How does a small helical protein hold on to a surface that is both oily and charged? This site on a bacterial HEPN domain-containing protein mixes aromatic and aliphatic side chains with acids and bases, and covering the former risks cutting the latter off from water. The structures and outcomes that follow came from a model, so they are plausible predictions that no measurement has confirmed.

The target was: MGDLICYQGRVKSKTLTWLELAKNDLEFAKEILENKKRPHYAAHFCHQAVEKLFKAVIQEKTNDIPLRTHNFKLLCQQAKINIPEERMKWLLSLSPHYIGTKYPEDVFKLYKQYSQRFTETLYKQTKEFFEWLKTSYLK

The starting minibinder, 70 residues long, was: DDDDEDDDDDDDERLRRAIIFLRVLTRQALRYFRLIERAEEEGDDERLEELFNRLEKIFDEYEKISDELR

Computed backbone of the complex, before any changes:
């Protein structure tokens, strides 16, 4: 396989797709928090940003199609990477913030369970993990 | 794996257009958050139902576009 050219161009093309979608979700989370109205949506997009970043890692490091799952343990296994235990603990604490339904009525009920301050902290932690994962396994 | 050069150029353009459209949907969702809050304050239940339906469609489209880029 043309490692010199293909390594930079081909893998980056499909990896870039997942990475750009992940970055867009992270930016959306930030914009929702700056709006200060619906912080639980920001938490949801924090989850989605990390999920898509794992799919970028899977695309970069394997020939596999990323699993259609929200389960971070399965995504880590498919990516064939080893995440330090403290980071894995944090990552698994992100799992409950995935919103299984997109209906605004259900979102309204969830709003009261999320403070702005809690969600700003979650976003900061998510951005730190995101940059670590990207830097560690993507260039 | 059996990609060719034409596919790469088309994929880049598809990604660029998709990111632009996702950002439009982001702005629309943020506007609807504000409109829903106002309708709640005014007790306008008919307007609320309309706005919830529109917000749902925005999130559905956001997810659909992301899925289509795979």
């Amino acid at each position: 396989m043309g490692d010199l050219i293909c390594y930079q161009g081909r893998v980056k093309s499909k990896t870039l797709t997942w990475l750009e979608l992940a970055k867009n979700d992270l930016e959306f989370a930030k914009e929702i928090l700056e709006n200060k109205k619906r912080p639980h949506y920001a938490a949801h997009f924090c989850h989605q940003a990390v999920e898509k970043l794992f799919k970028a890692v899977i695309q970069e490091k394997t020939n596999d199609i990323p699993l259609r799952t929200h389960n971070f343990k399965l995504l880590c296994q498919q990516a064939k990477i080893n995440i330090p235990e403290e980071r894995m603990k944090w990552l698994l604490s992100l799992s409950p913030h995935y919103i299984g339904t997109k209906y605004p009525e259900d979102v309204f009920k969830l709003y009261k369970q999320y403070s702005q301050r809690f969600t700003e902290t979650l976003y900061k932690q998510t951005k730190e993990f995101f940059e670590w994962l990207k830097t560690s396994y993507l260039k | 794996d059996d990609d060719d050069e034409d596919d790469d150029d088309d994929d880049d353009e598809r990604l660029r257009r998709a990111i632009i459209f996702l950002r439009v949907l982001t702005r629309q969702a943020l506007r609807y958050f504000r409109l829903i809050e106002r309708a709640e304050e005014e007790g306008d239940d008919e307007r609320l139902e309309e706005l919830f339906n529109r917000l749902e469609k925005i999130f559905d489209e956001y997810e659909k576009i992301s899925d289509e880029l795979r």

Two binder helices met the target, and each round tested edits on the working design, the best binder so far.

The first round paired T26->W with R70->D, and the result was predicted to bind worse. On the first helix, tryptophan kept threonine's contact with target F28 and reached E31. At the binder's tip, aspartate removed a positive charge near target K55 and R68 but let go of W18. Binder Y62 also lost its hydrogen bond to target N24. Either edit could have been responsible, and neither was kept.

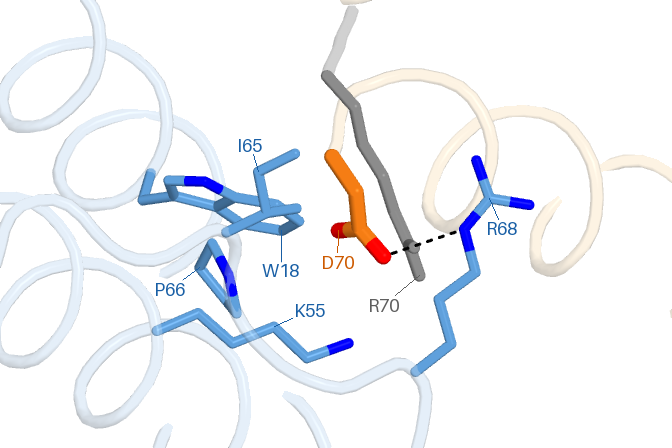
R70->D near target W18, K55 and R68, with the old side chain gray, the new one orange and target residues blue. The close-ups each come from a single predicted structure, whose polar contacts are dashed; the discussion ignores those that don't recur across predictions.

Next came L30->I, which left predicted binding about the same. Both isomers rested against target E31, I32 and N35, so moving the branch seemed to matter little. A new salt bridge from binder R27 to target E31 brought no clear gain, and leucine stayed.

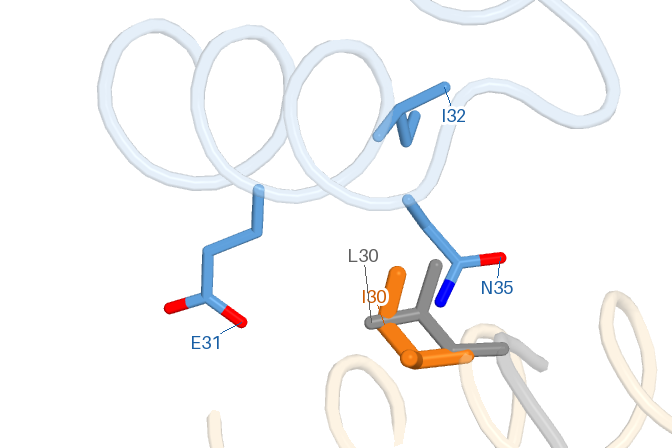
L30->I beside target E31, I32 and N35.

With L15->Y and Y62->H, the design was predicted to bind worse. On the first helix, Y15 kept target T17 but exchanged L16 and E20 for K14. On the second, Y62 had hydrogen-bonded to target N24 and D25 while lying against F28 and F45; the shorter histidine retained only F45. That loss was a plausible cause, though the edits were not separated. Both were dropped.

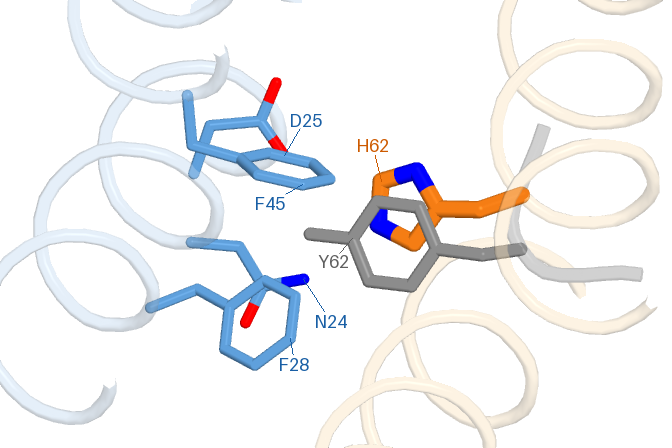
Y62->H with target N24, D25, F28 and F45.

E37->Q and R70->Q together made no real difference to predicted binding. Position 37 lost its contact with target K37. Q70 gave up target W18, but lay against K55 and R68 without charge repulsion and made a backbone hydrogen bond to R68. Gains and losses may have cancelled, and the working design stood.

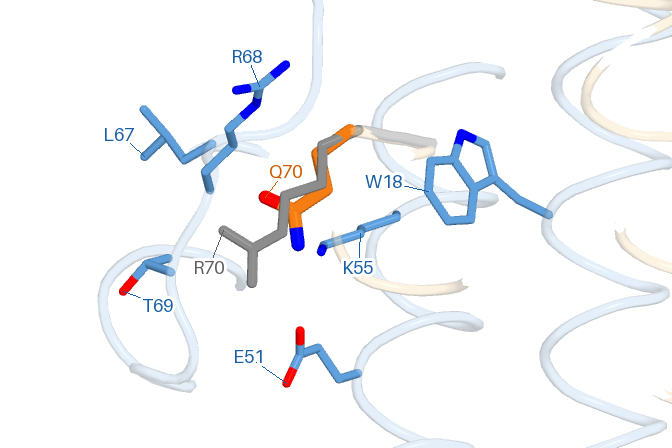
R70->Q near target W18, K55 and R68, with the old binder overlaid on the new pose.

After F52->M, on the second helix, the design was predicted to bind much as before. The flexible methionine kept the ring's contact with target P104 and added V107, while binder L48 met target F108. The extra contact earned nothing evident, so phenylalanine remained.

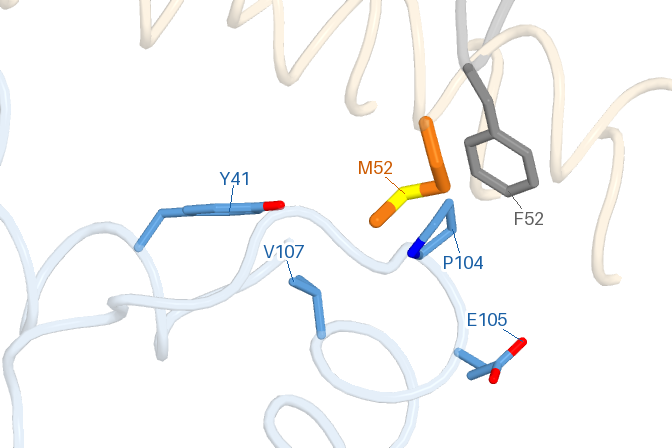
F52->M near target P104 and V107.

The round combining D12->S and Y62->L gave a design predicted to bind worse. Position 12 had no lasting contact as either aspartate or serine. L62 touched target F45 but lost F28 and, lacking a hydroxyl, the bonds to N24 and D25. That made it the likelier cause, and both edits were discarded.

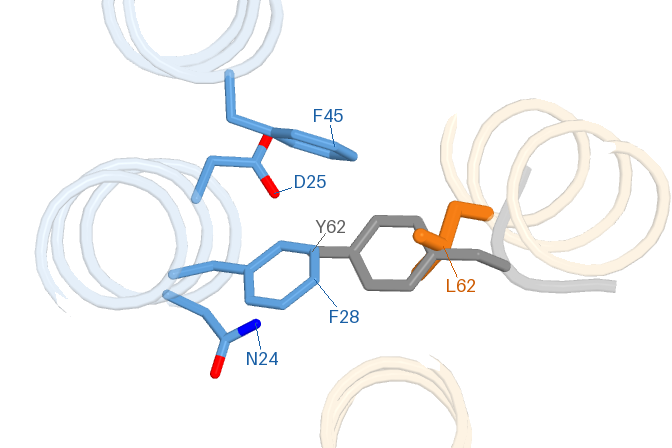
Y62->L facing target N24, D25, F28 and F45.

D60->E left predicted binding essentially unchanged. The aspartate had only grazed target K102, and the longer glutamate found no stable partner. Binder I36 and E56 picked up target F108 and P104, respectively, without apparent benefit, and the edit was not carried forward.

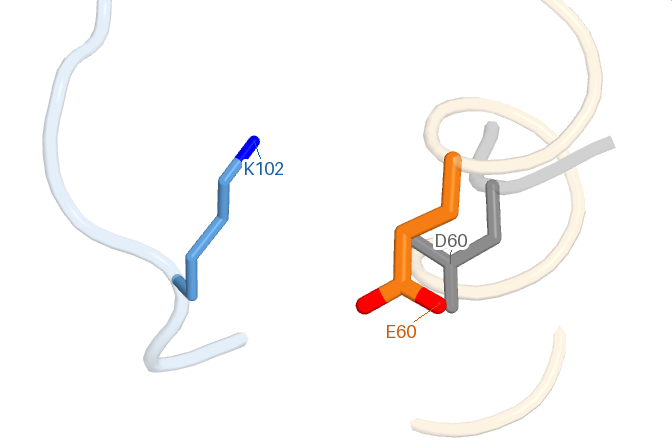
D60->E near target K102.

Then came Y62->W, which was predicted to bind worse and was set aside. The model could not place this binder reliably, so there were no new contacts to interpret. Perhaps the larger indole did not fit where tyrosine had joined ring packing to hydrogen bonding.

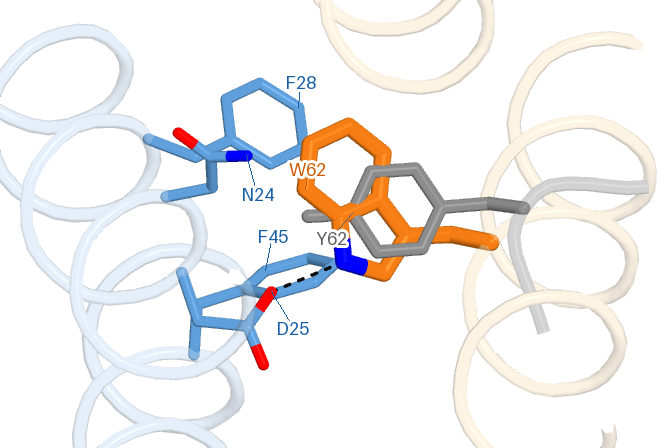
Y62->W with target N24, D25, F28 and F45.

The variant carrying L15->T was predicted to bind worse. Leucine had covered target L16, T17 and E20, whereas threonine merely brushed T17. The shorter, more polar side chain probably buried too little of that target helix, and leucine was retained.

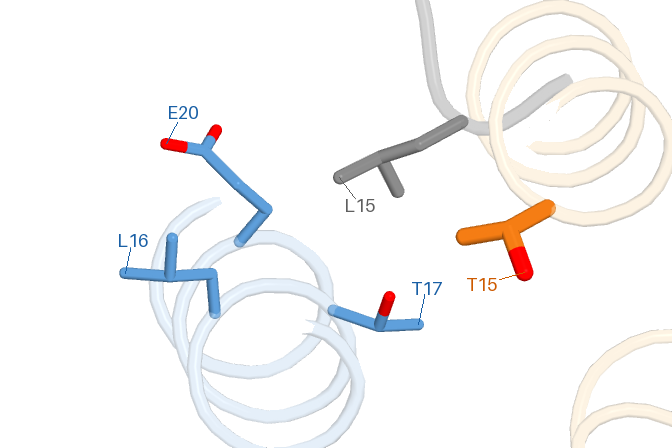
L15->T beside target L16, T17 and E20.

For E5->R with Y62->M, the prediction was worse binding, and neither was adopted. Position 5 had no regular partner before or after. M62 preserved the packing against target F28 and F45 but not the hydrogen bonds to N24 and D25. Although the edits came together, this suggested that hydrophobic contact alone could not replace tyrosine.

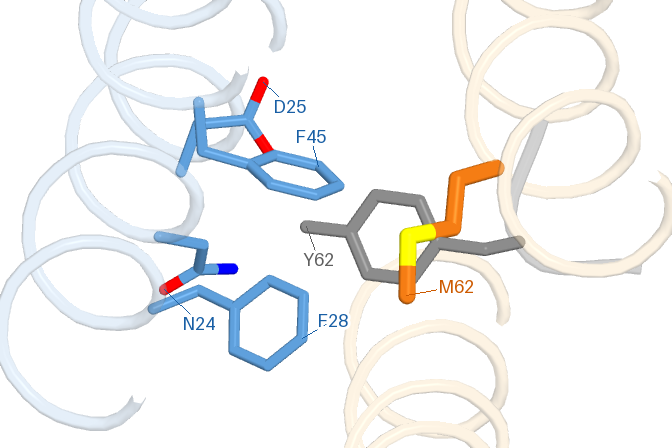
Y62->M among target N24, D25, F28 and F45.

T26->V and L30->W produced a design predicted to bind worse. Valine still touched target F28, and tryptophan kept leucine's partners while adding a hydrogen bond to target E31. However, the binder shifted, and its Y62 lost the bond to target N24. The bulky indole may have forced that movement, though valine could not be cleared. Both edits were dropped.

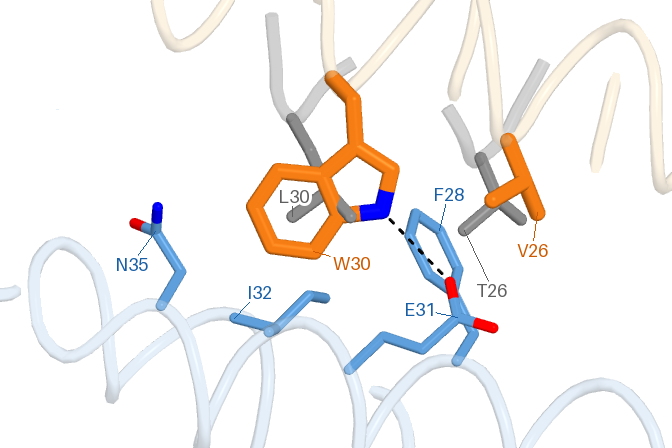
L30->W and T26->V with target F28, E31, I32 and N35.

With D12->Y and T26->R, the design was predicted to bind far better. Threonine had touched only target F28. Arginine kept that contact, formed salt bridges with target E27 and E31, and hydrogen-bonded to N24. Its hydrocarbon stem and charged tip seemed well suited to a ring bordered by acids.

Meanwhile, Y12 settled against target S13 and K14, where aspartate had made no lasting contact. New salt bridges also joined binder D8 to target K14 and binder R16 to target E20. The credit could not be divided between the edits, and both entered the working design.

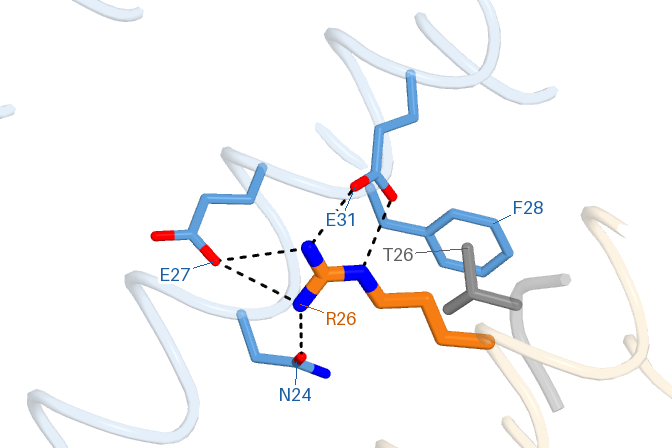
T26->R with target N24, E27, F28 and E31.

On that background, E63->V was predicted to bind better. The glutamate, on the second helix, had by then been hydrogen-bonding to target H44 and Y98 and touching G100. Valine surrendered those bonds and nestled against target H44, F45, G100 and T101. Burying a carboxylate costs hydration, so a compact nonpolar group may have suited this spot better. Other contacts rearranged too: binder E56 gained a hydrogen bond to target Y111, and binder F59 traded target F45 for R38. Valine was carried forward.

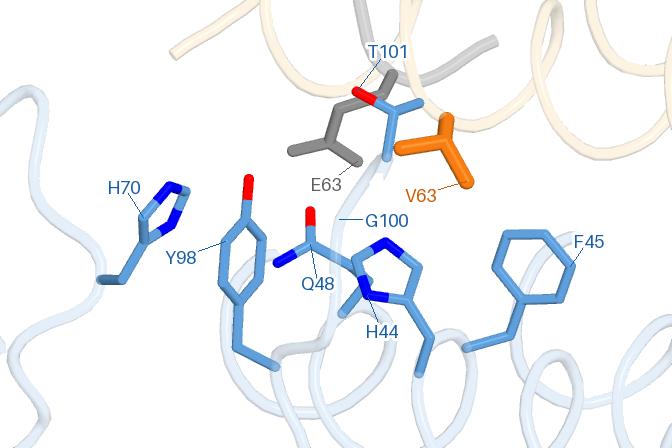
E63->V among target H44, F45, Y98, G100 and T101.

Combining F33->I with E56->M gave a design predicted to bind far worse. F33 had lain against target I32, N35 and K37, and isoleucine lost I32. Methionine touched target P104 and V107 in place of glutamate's salt bridge to R38 and hydrogen bond to Y111. Both binder helices thus gave up interactions, either loss could have mattered, and neither edit was kept.

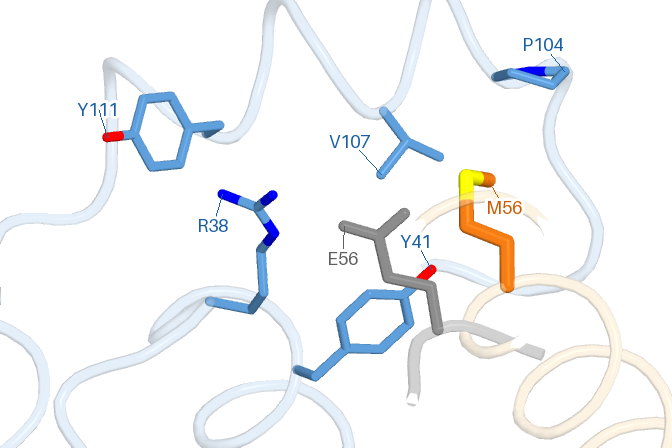
E56->M near target R38, P104, V107 and Y111.

Predicted binding held roughly steady with L30->I and R34->N. Isoleucine touched target E31 just as leucine did, and position 34 had no consistent target contact in either form. With so little altered at the interface, the working design stayed as it was.

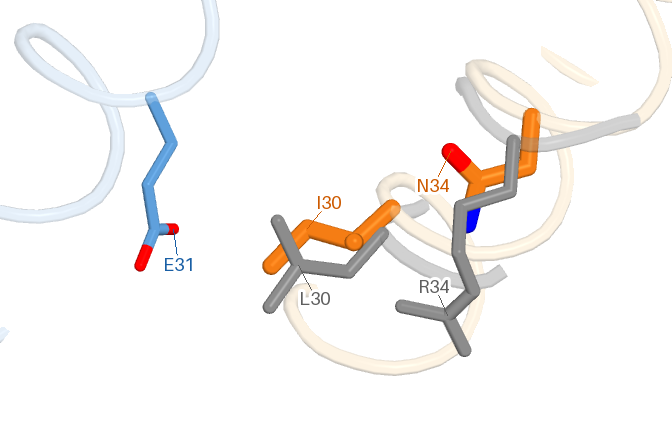
L30->I and R34->N with target E31.

F33->I alone was predicted to bind worse. The smaller side chain kept target N35 but lost I32 and K37, and binder E56 lost its bond to target Y111. The ring's reach therefore appeared useful, and phenylalanine stayed. The milder penalty here suggested that E56->M had added harm of its own in the earlier pair.

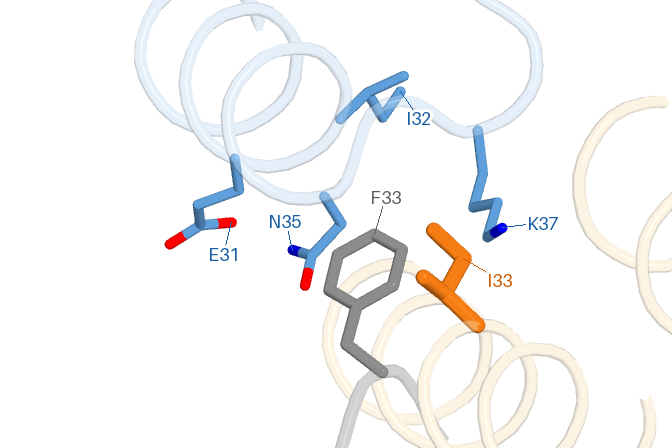
F33->I beside target I32, N35 and K37.

The best design overall carried D12->Y, T26->R and E63->V. It was predicted to bind far better than the start, with a confidently modelled interface.

Its sequence was: DDDDEDDDDDDYERLRRAIIFLRVLRRQALRYFRLIERAEEEGDDERLEELFNRLEKIFDEYVKISDELR

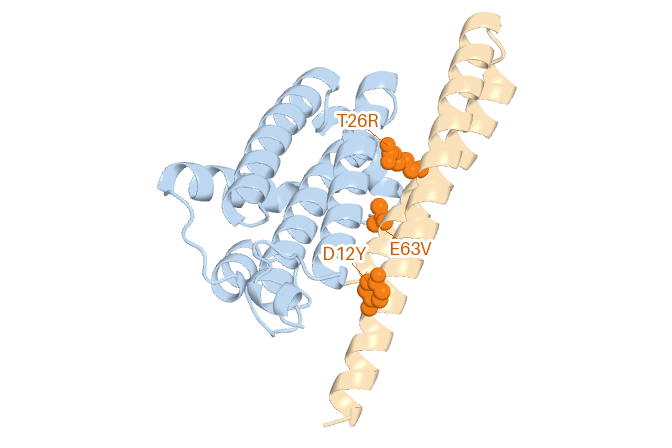
The whole final complex, with the target pale blue, the binder pale orange and the side chains changed from the start as orange spheres.

What, then, did this target want? The predictions favored side chains that covered its nonpolar patches while satisfying the polar groups alongside. Binder Y62 was the clearest case, with its ring against target F28 and F45 and its hydroxyl bonded to N24 and D25. Arginine at binder position 26, reaching target E27 and E31, was favored together with tyrosine at binder position 12. Elsewhere on the binder, the predictions preferred leucine at 15, an aromatic ring at 33, a small hydrophobe at 63 and probably an acid at 56, facing target R38.

They argued against replacing binder Y62, shrinking L15 or F33 and, less certainly, putting tryptophan at 26 or 30. Conservative edits at binder positions 30, 52 and 60 made little difference, and extra contacts alone did not ensure better predicted binding.